# Fitting an antibody to the loops of a DUF6892 protein

Loops rich in glycine and proline pose an awkward chemical problem: they offer few large side chains to grip, and their exposed backbone is already well served by water. The site studied here, on a DUF6892 domain-containing protein from Shewanella algae, combined such loops with scattered charges and short stretches of helix. The binder was an antibody Fv. All structures and outcomes below were computed, and none was measured.

Target sequence: MNSFKDFGLKLLVIEELMYRQDSLSPKFSLAEFAAEYCGGEIERNDAGEIPQVIDFYQALDIADTELAKVTELYQDDGLSGGAEVYYNINPYWDPGCGDSILAVKDIAAEDLSLLPNLKLITTTDLNNLSAGFIAAAEKRGVKVIEE

Starting antibody: VH: QVQLQQSDAELVKPGASVKISCKASGYTFRRNLTHWVKQKPEQGLEWIGYIISEYGLLKYNEKFKGKATLTADKSSSTAYMQLNSLTSEDSAVYFCKMGEFHYWGQGTTLTVSS VL: DIVMTQSQKFMSTSLGNRVSVTCKASQNINDRLAWFQQKPGQSPKTLIYSATKRLSGVPDRFTGSGSGTDFTLTINNVQSEDLAEYFCQQHYSDTYTFGGGTKLEIK

Numbering runs sequentially along each chain, and antibody residues are marked heavy or light. Each design was made from, and compared with, the best so far, called the baseline.

At the start, heavy CDR-H1 lay along target L79, G81 and Y87, while CDR-H2 covered target L30, A31, P91 and Y92. CDR-H3 hydrogen-bonded to target D94, and the light chain reached target R44, D46, C97 and G98.

## 1. Heavy L33→V, I52→L and G99→Y

Heavy L33 rested against target Y92, heavy I52 covered target P91, and heavy G99 grazed target D94. Predicted binding, given these three changes, dropped, and the baseline stood.

No reliable pose emerged. A tyrosine may have crowded the space beside a glycine, but the two aliphatic swaps could also have been responsible.

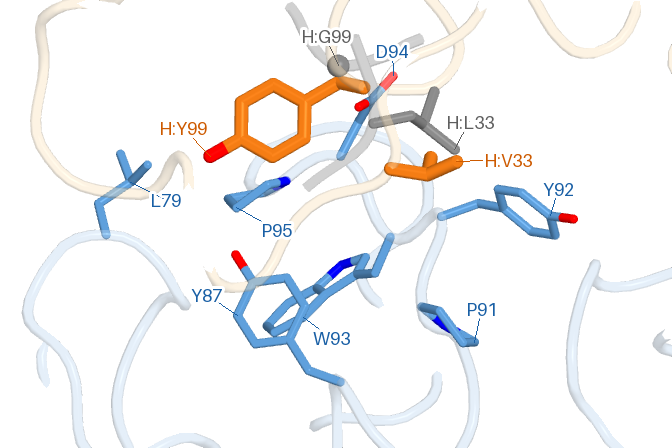
Heavy G99→Y and L33→V near target P91, Y92 and D94, with old side chains gray, new ones orange and target residues blue. Dashes in these pictures mark polar contacts in a single prediction; the text follows the consensus of the predictions, so the two can differ.

## 2. Heavy E54→Y

Heavy E54, in CDR-H2, only brushed target A31. Its change to tyrosine was evaluated for its effect on binding, and the prediction was favorable. This design became the baseline.

The tyrosine made only glancing contact with target A31 and E84, too little to explain the gain. Removing a negative charge near target E84 may have relieved repulsion.

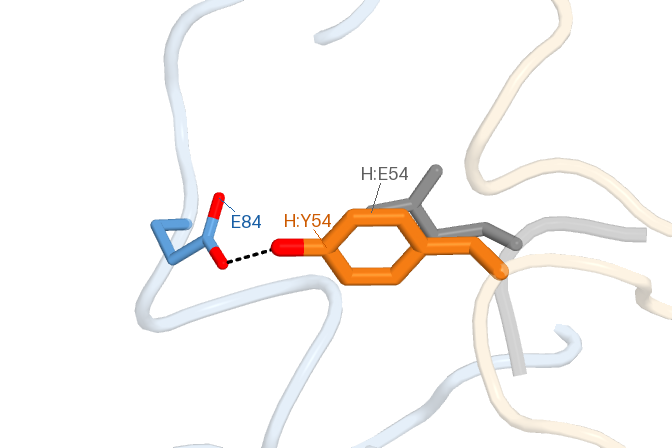
Heavy E54→Y beside target E84.

## 3. Heavy N32→Y

Heavy N32 had hydrogen-bonded to target Y87 at the start, but had no steady partner in the new baseline. Think of heavy N32→Y as a neutral change for predicted binding. It was not kept.

The ring settled against target P95. Aromatic rings often pair well with proline, yet this added contact brought no clear benefit.

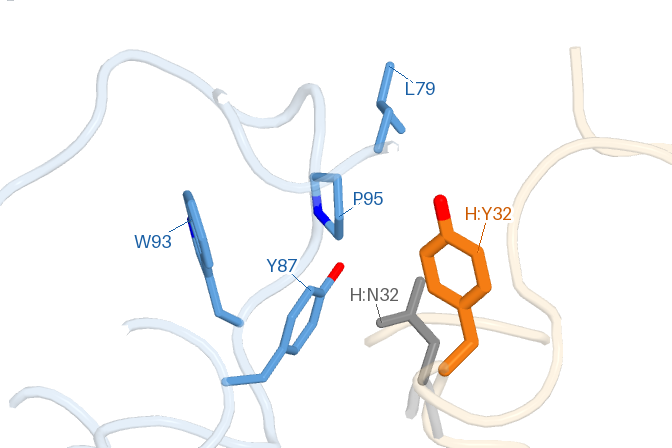
Heavy N32→Y among target L79, Y87, W93 and P95.

## 4. Heavy G99→N

Heavy G99 had no side chain to offer nearby target D94. Modelled binding, given asparagine there, stayed about level, and the glycine remained.

The asparagine lay against target D94 and hydrogen-bonded to it. Elsewhere, heavy F29 met target L79, heavy Y55 bonded to target N88, and heavy F101 pressed on target D94. The cost of stripping water from polar groups may have offset these additions.

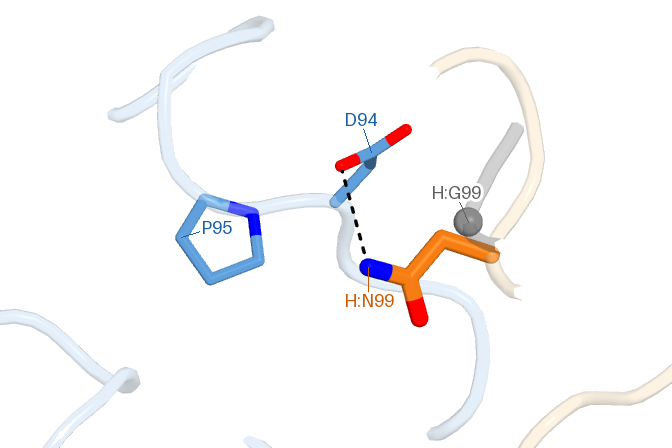
Heavy G99→N next to target D94 and P95.

## 5. Heavy Y55→H, heavy F101→L and light N30→I

Heavy Y55 covered target L30, A31 and P91. Heavy F101 lay against target C97 and bonded through its backbone to target D94, while light N30 skimmed target D46. The combination was evaluated, and the predicted effect on binding was strongly unfavorable. The baseline held.

The complex could not be modelled with confidence. Losing the ring beside target C97, or placing a greasy group near target D46, could have hurt, but no single change could be blamed.

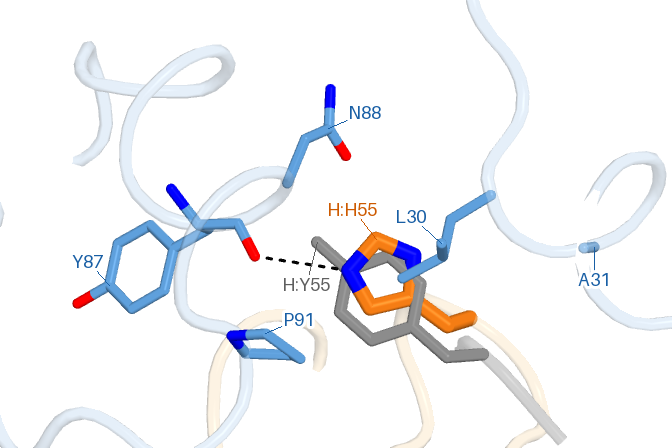
Heavy Y55→H with target L30, A31, Y87, N88 and P91.

## 6. Heavy Y55→F, heavy G99→S and light D31→N

Heavy Y55 again began on target L30, A31 and P91, with heavy G99 just reaching target D94. Light D31 had no lasting contact. Think of this trio as a predicted downgrade to binding; it was discarded.

The phenylalanine kept target L30 and P91 but lost A31, and light N31 found no partner. The serine bonded to target D94, while heavy H102 lost contact with target G96. As in design 4, an extra hydrogen bond to the aspartate did not guarantee a gain.

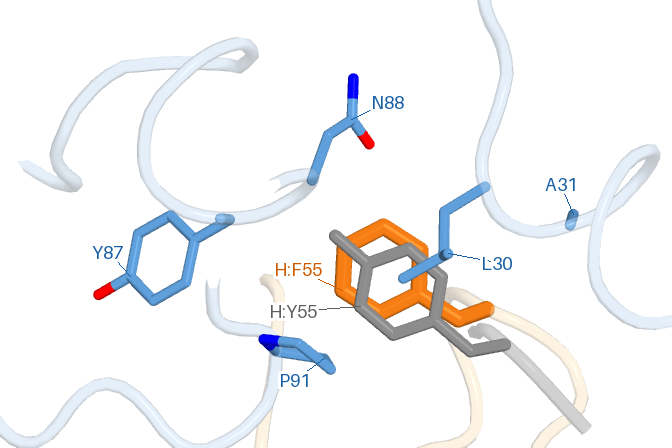
Heavy Y55→F with target L30, A31, Y87, N88 and P91.

## 7. Heavy T28→I

Heavy T28 lightly touched target L79, S80 and G81. Computed binding, given isoleucine in its place, stayed roughly level, so the baseline was unchanged.

The isoleucine merely grazed target L79. It apparently found no pocket to reward its larger hydrophobic surface.

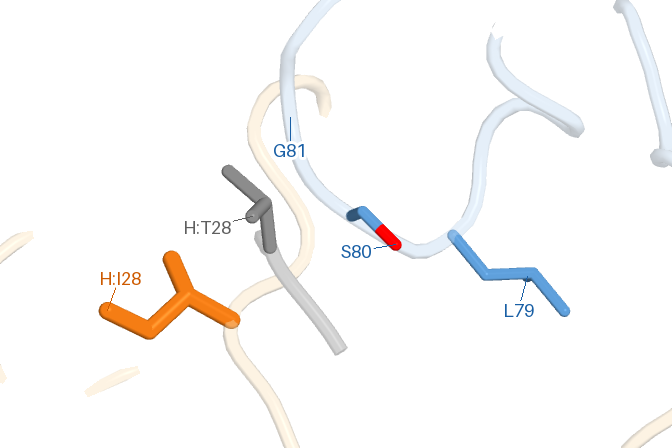
Heavy T28→I beside target L79, S80 and G81.

## 8. Heavy F101→Y, light Y92→R and light D94→N

Heavy F101 contacted target C97 and D94. Light Y92 had no steady partner, and light D94 formed a salt bridge with target R44. These changes were evaluated together, and the binding prediction was favorable. All three entered the baseline.

Heavy Y101 kept the earlier contacts and also leaned on target D94. Light R92 formed a salt bridge with target D46, and light N94 held target R44 by a hydrogen bond. Heavy Y55 lost target A31, and heavy H102 lost target G96. A more positive CDR-L3 plausibly suited this acidic protein, although no change was isolated.

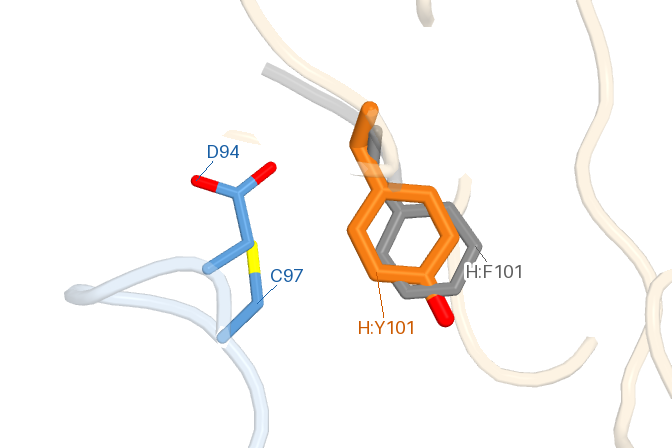
Heavy F101→Y against target D94 and C97.

## 9. Heavy L33→V

Heavy L33, which rested on target Y92, was now changed alone. Think of valine here as a downgrade to predicted binding. The leucine stayed.

The valine still touched target Y92 and gained a backbone-to-backbone hydrogen bond with target P91, while heavy L57 reached target A34. However, heavy H102 lost a hydrogen bond to target D94. The shorter side chain may have let the antibody shift at the expense of CDR-H3.

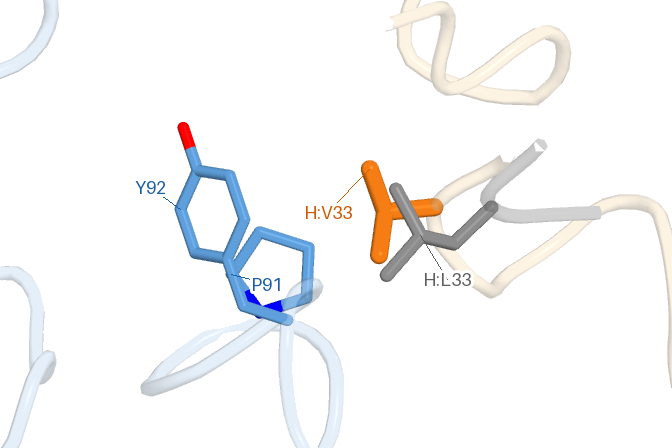
Heavy L33→V beside target P91 and Y92.

## 10. Light Y49→P

Light Y49, a framework residue, lay against target C97. Predicted binding, given proline there, dropped sharply, and the change was rejected.

No dependable pose remained. Proline removes both the aromatic ring and a backbone hydrogen-bond donor, so it may have distorted the framework as well as uncovering target C97.

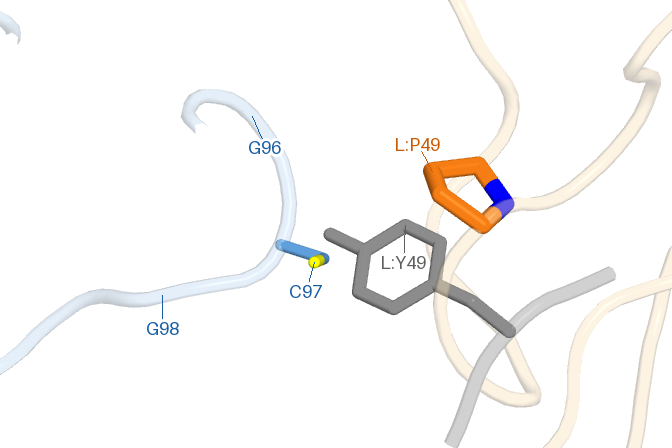
Light Y49→P near target G96, C97 and G98.

## 11. Heavy T28→A

Heavy T28 now made only faint contact with target L79. Trimming it to alanine was evaluated, and the modelled effect on binding was unfavorable. The baseline kept its threonine.

The alanine had no steady contact with the target. So small a loss did not readily explain the result.

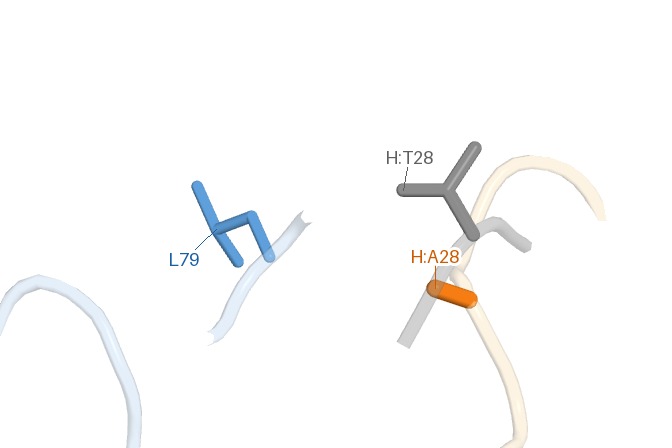
Heavy T28→A near target L79.

## 12. Heavy G99→T and light L55→V

Heavy G99 sat at the edge of target D94, and light L55 brushed target C97. Think of this pair as a large predicted downgrade to binding. Neither was carried forward.

The antibody could not be placed reliably. Both new residues branch close to the backbone, which can restrict a loop. Since asparagine had been tolerated at heavy 99, any trouble there probably involved shape more than size alone.

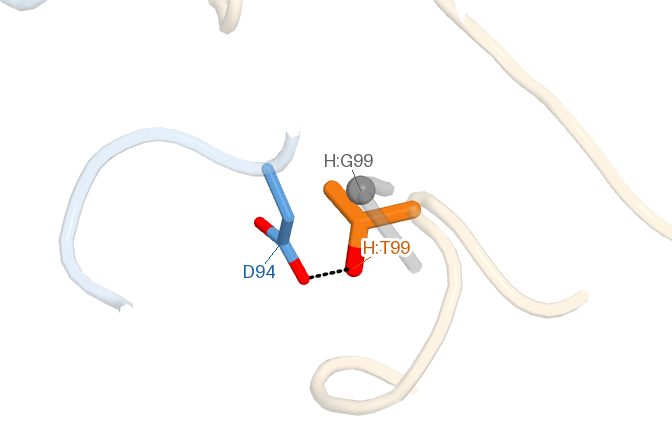
Heavy G99→T next to target D94.

## 13. Heavy F29→L and R30→G

Heavy F29 grazed target L79, and heavy R30 lay against target G81. Expected binding, given both changes, dropped, and the baseline stood.

Neither replacement held a steady contact. Farther away, heavy L58 gained a backbone hydrogen bond with target G40, and heavy K59 lost its salt bridge to target E41. Loosening CDR-H1 may have altered how the whole heavy chain sat.

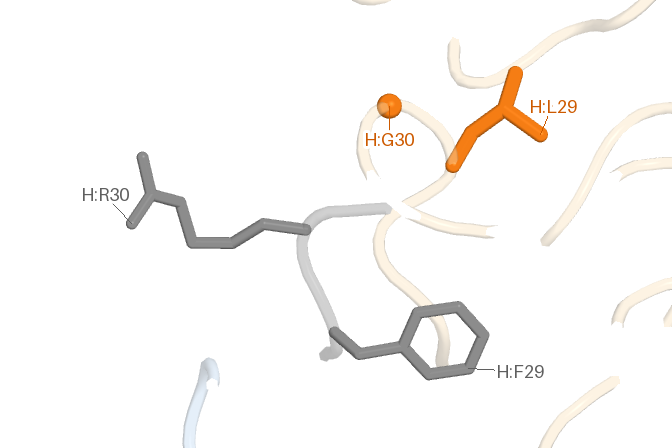
Heavy F29→L and R30→G, with the old binder laid onto the new pose and no target residue close enough to draw.

## 14. Heavy E100→V, heavy H102→N and light Y96→L

Heavy E100 formed a salt bridge with target R44, touched target Y92 and bonded through its backbone to target D94. Heavy H102 held that aspartate through backbone and side chain, and light Y96 skimmed target R44. The set was evaluated, and the binding prediction was strongly unfavorable. It was dropped.

No credible pose was found. Valine cannot pair with arginine, and asparagine lacks histidine's ring, so the polar network probably suffered, though the changes could not be separated.

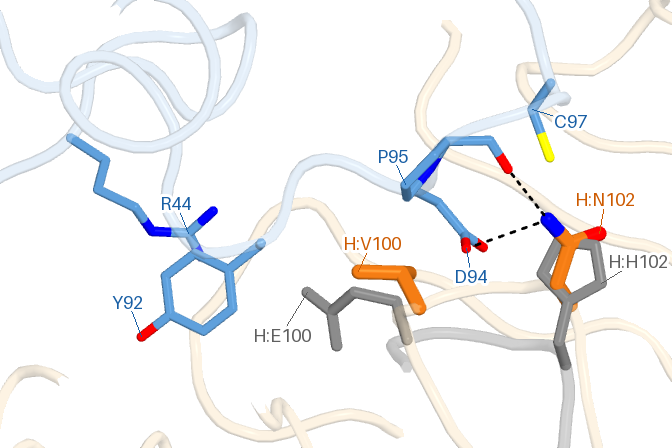
Heavy E100→V and H102→N among target R44, Y92, D94, P95 and C97.

## 15. Heavy T28→A and Y55→A

Heavy T28 lightly touched target L79, while heavy Y55 spread across target L30, Y87 and P91. Think of the two alanines as a predicted upgrade to binding. They joined the baseline.

Heavy A28 made a backbone-to-backbone hydrogen bond with target L79, heavy A55 touched only target L30, and heavy H102 regained target G96. Design 11 had differed only in retaining heavy Y55, so removing that ring turned a loss into a gain. The extra room may have let the loops settle closer, although heavy Y55→A was never tried alone.

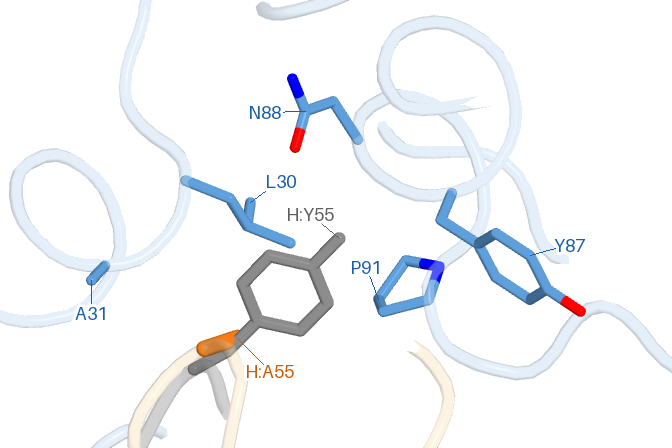
Heavy Y55→A with target L30, A31, Y87, N88 and P91.

## 16. Heavy L33→V and light L55→Y

Heavy L33 still rested on target Y92, and light L55 just reached target C97. Predicted binding, given this pair, dropped, and the baseline was retained.

Light Y55 lay against target C97, and heavy N32 bonded to the backbone of target W93. Heavy V33 kept target Y92 and again bonded to the backbone of target P91. Heavy H102 lost target G96 and a hydrogen bond to target D94. The echo of design 9 suggested that the valine was responsible.

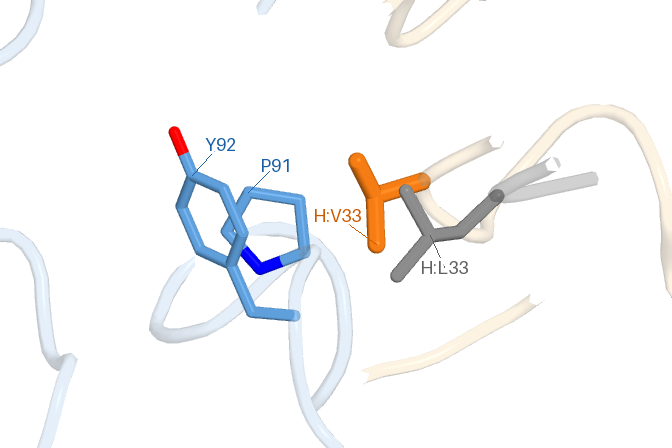
Heavy L33→V beside target P91 and Y92.

## What the target wanted from a binder

Design 15 was the best overall, carrying heavy T28→A, E54→Y, Y55→A and F101→Y with light Y92→R and D94→N. Its predicted binding was far better than the starting antibody's, though its modelled interface was only moderately certain.

Final antibody: VH: QVQLQQSDAELVKPGASVKISCKASGYAFRRNLTHWVKQKPEQGLEWIGYIISYAGLLKYNEKFKGKATLTADKSSSTAYMQLNSLTSEDSAVYFCKMGEYHYWGQGTTLTVSS VL: DIVMTQSQKFMSTSLGNRVSVTCKASQNINDRLAWFQQKPGQSPKTLIYSATKRLSGVPDRFTGSGSGTDFTLTINNVQSEDLAEYFCQQHRSNTYTFGGGTKLEIK

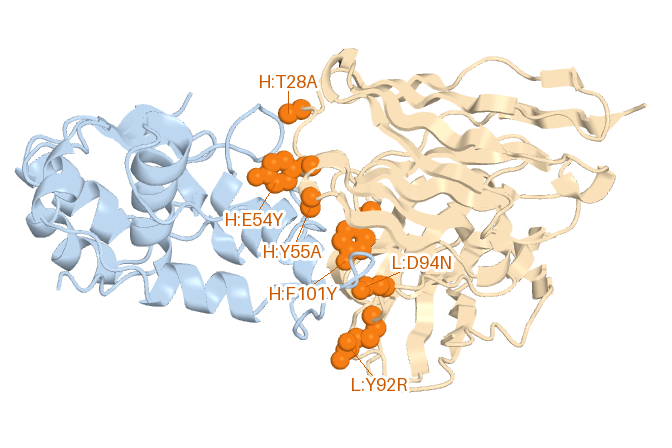
The whole final complex, with the target pale blue, the binder pale orange and side chains that differ from the start as orange spheres.

The predictions favored a CDR-H3 that held target D94 through the backbone of heavy 100 to 102 and the histidine at heavy 102. Around this center, heavy L33, Y50 and I52 provided nonpolar cover for target P91 and Y92, and aromatic rings at heavy 101 and light 49 met target C97.

The favored design also matched the target's charges: heavy E100 with target R44, heavy K59 with target E41, and light R92 with target D46. Amides at light 30 and 94 added hydrogen bonds. Near target L30, the predictions preferred tyrosine to glutamate at heavy 54. They favored alanine at heavy 55 together with alanine at heavy 28, whose backbone met target L79.

The predictions argued against valine at heavy 33, proline at light 49 and alanine at heavy 28 on its own. Combinations that stripped CDR-H1 or replaced heavy E100 and H102 also fared poorly, and no design replacing heavy G99 improved on its baseline. Added contacts often failed to raise predicted binding, especially when the hold of heavy H102 on the target loosened.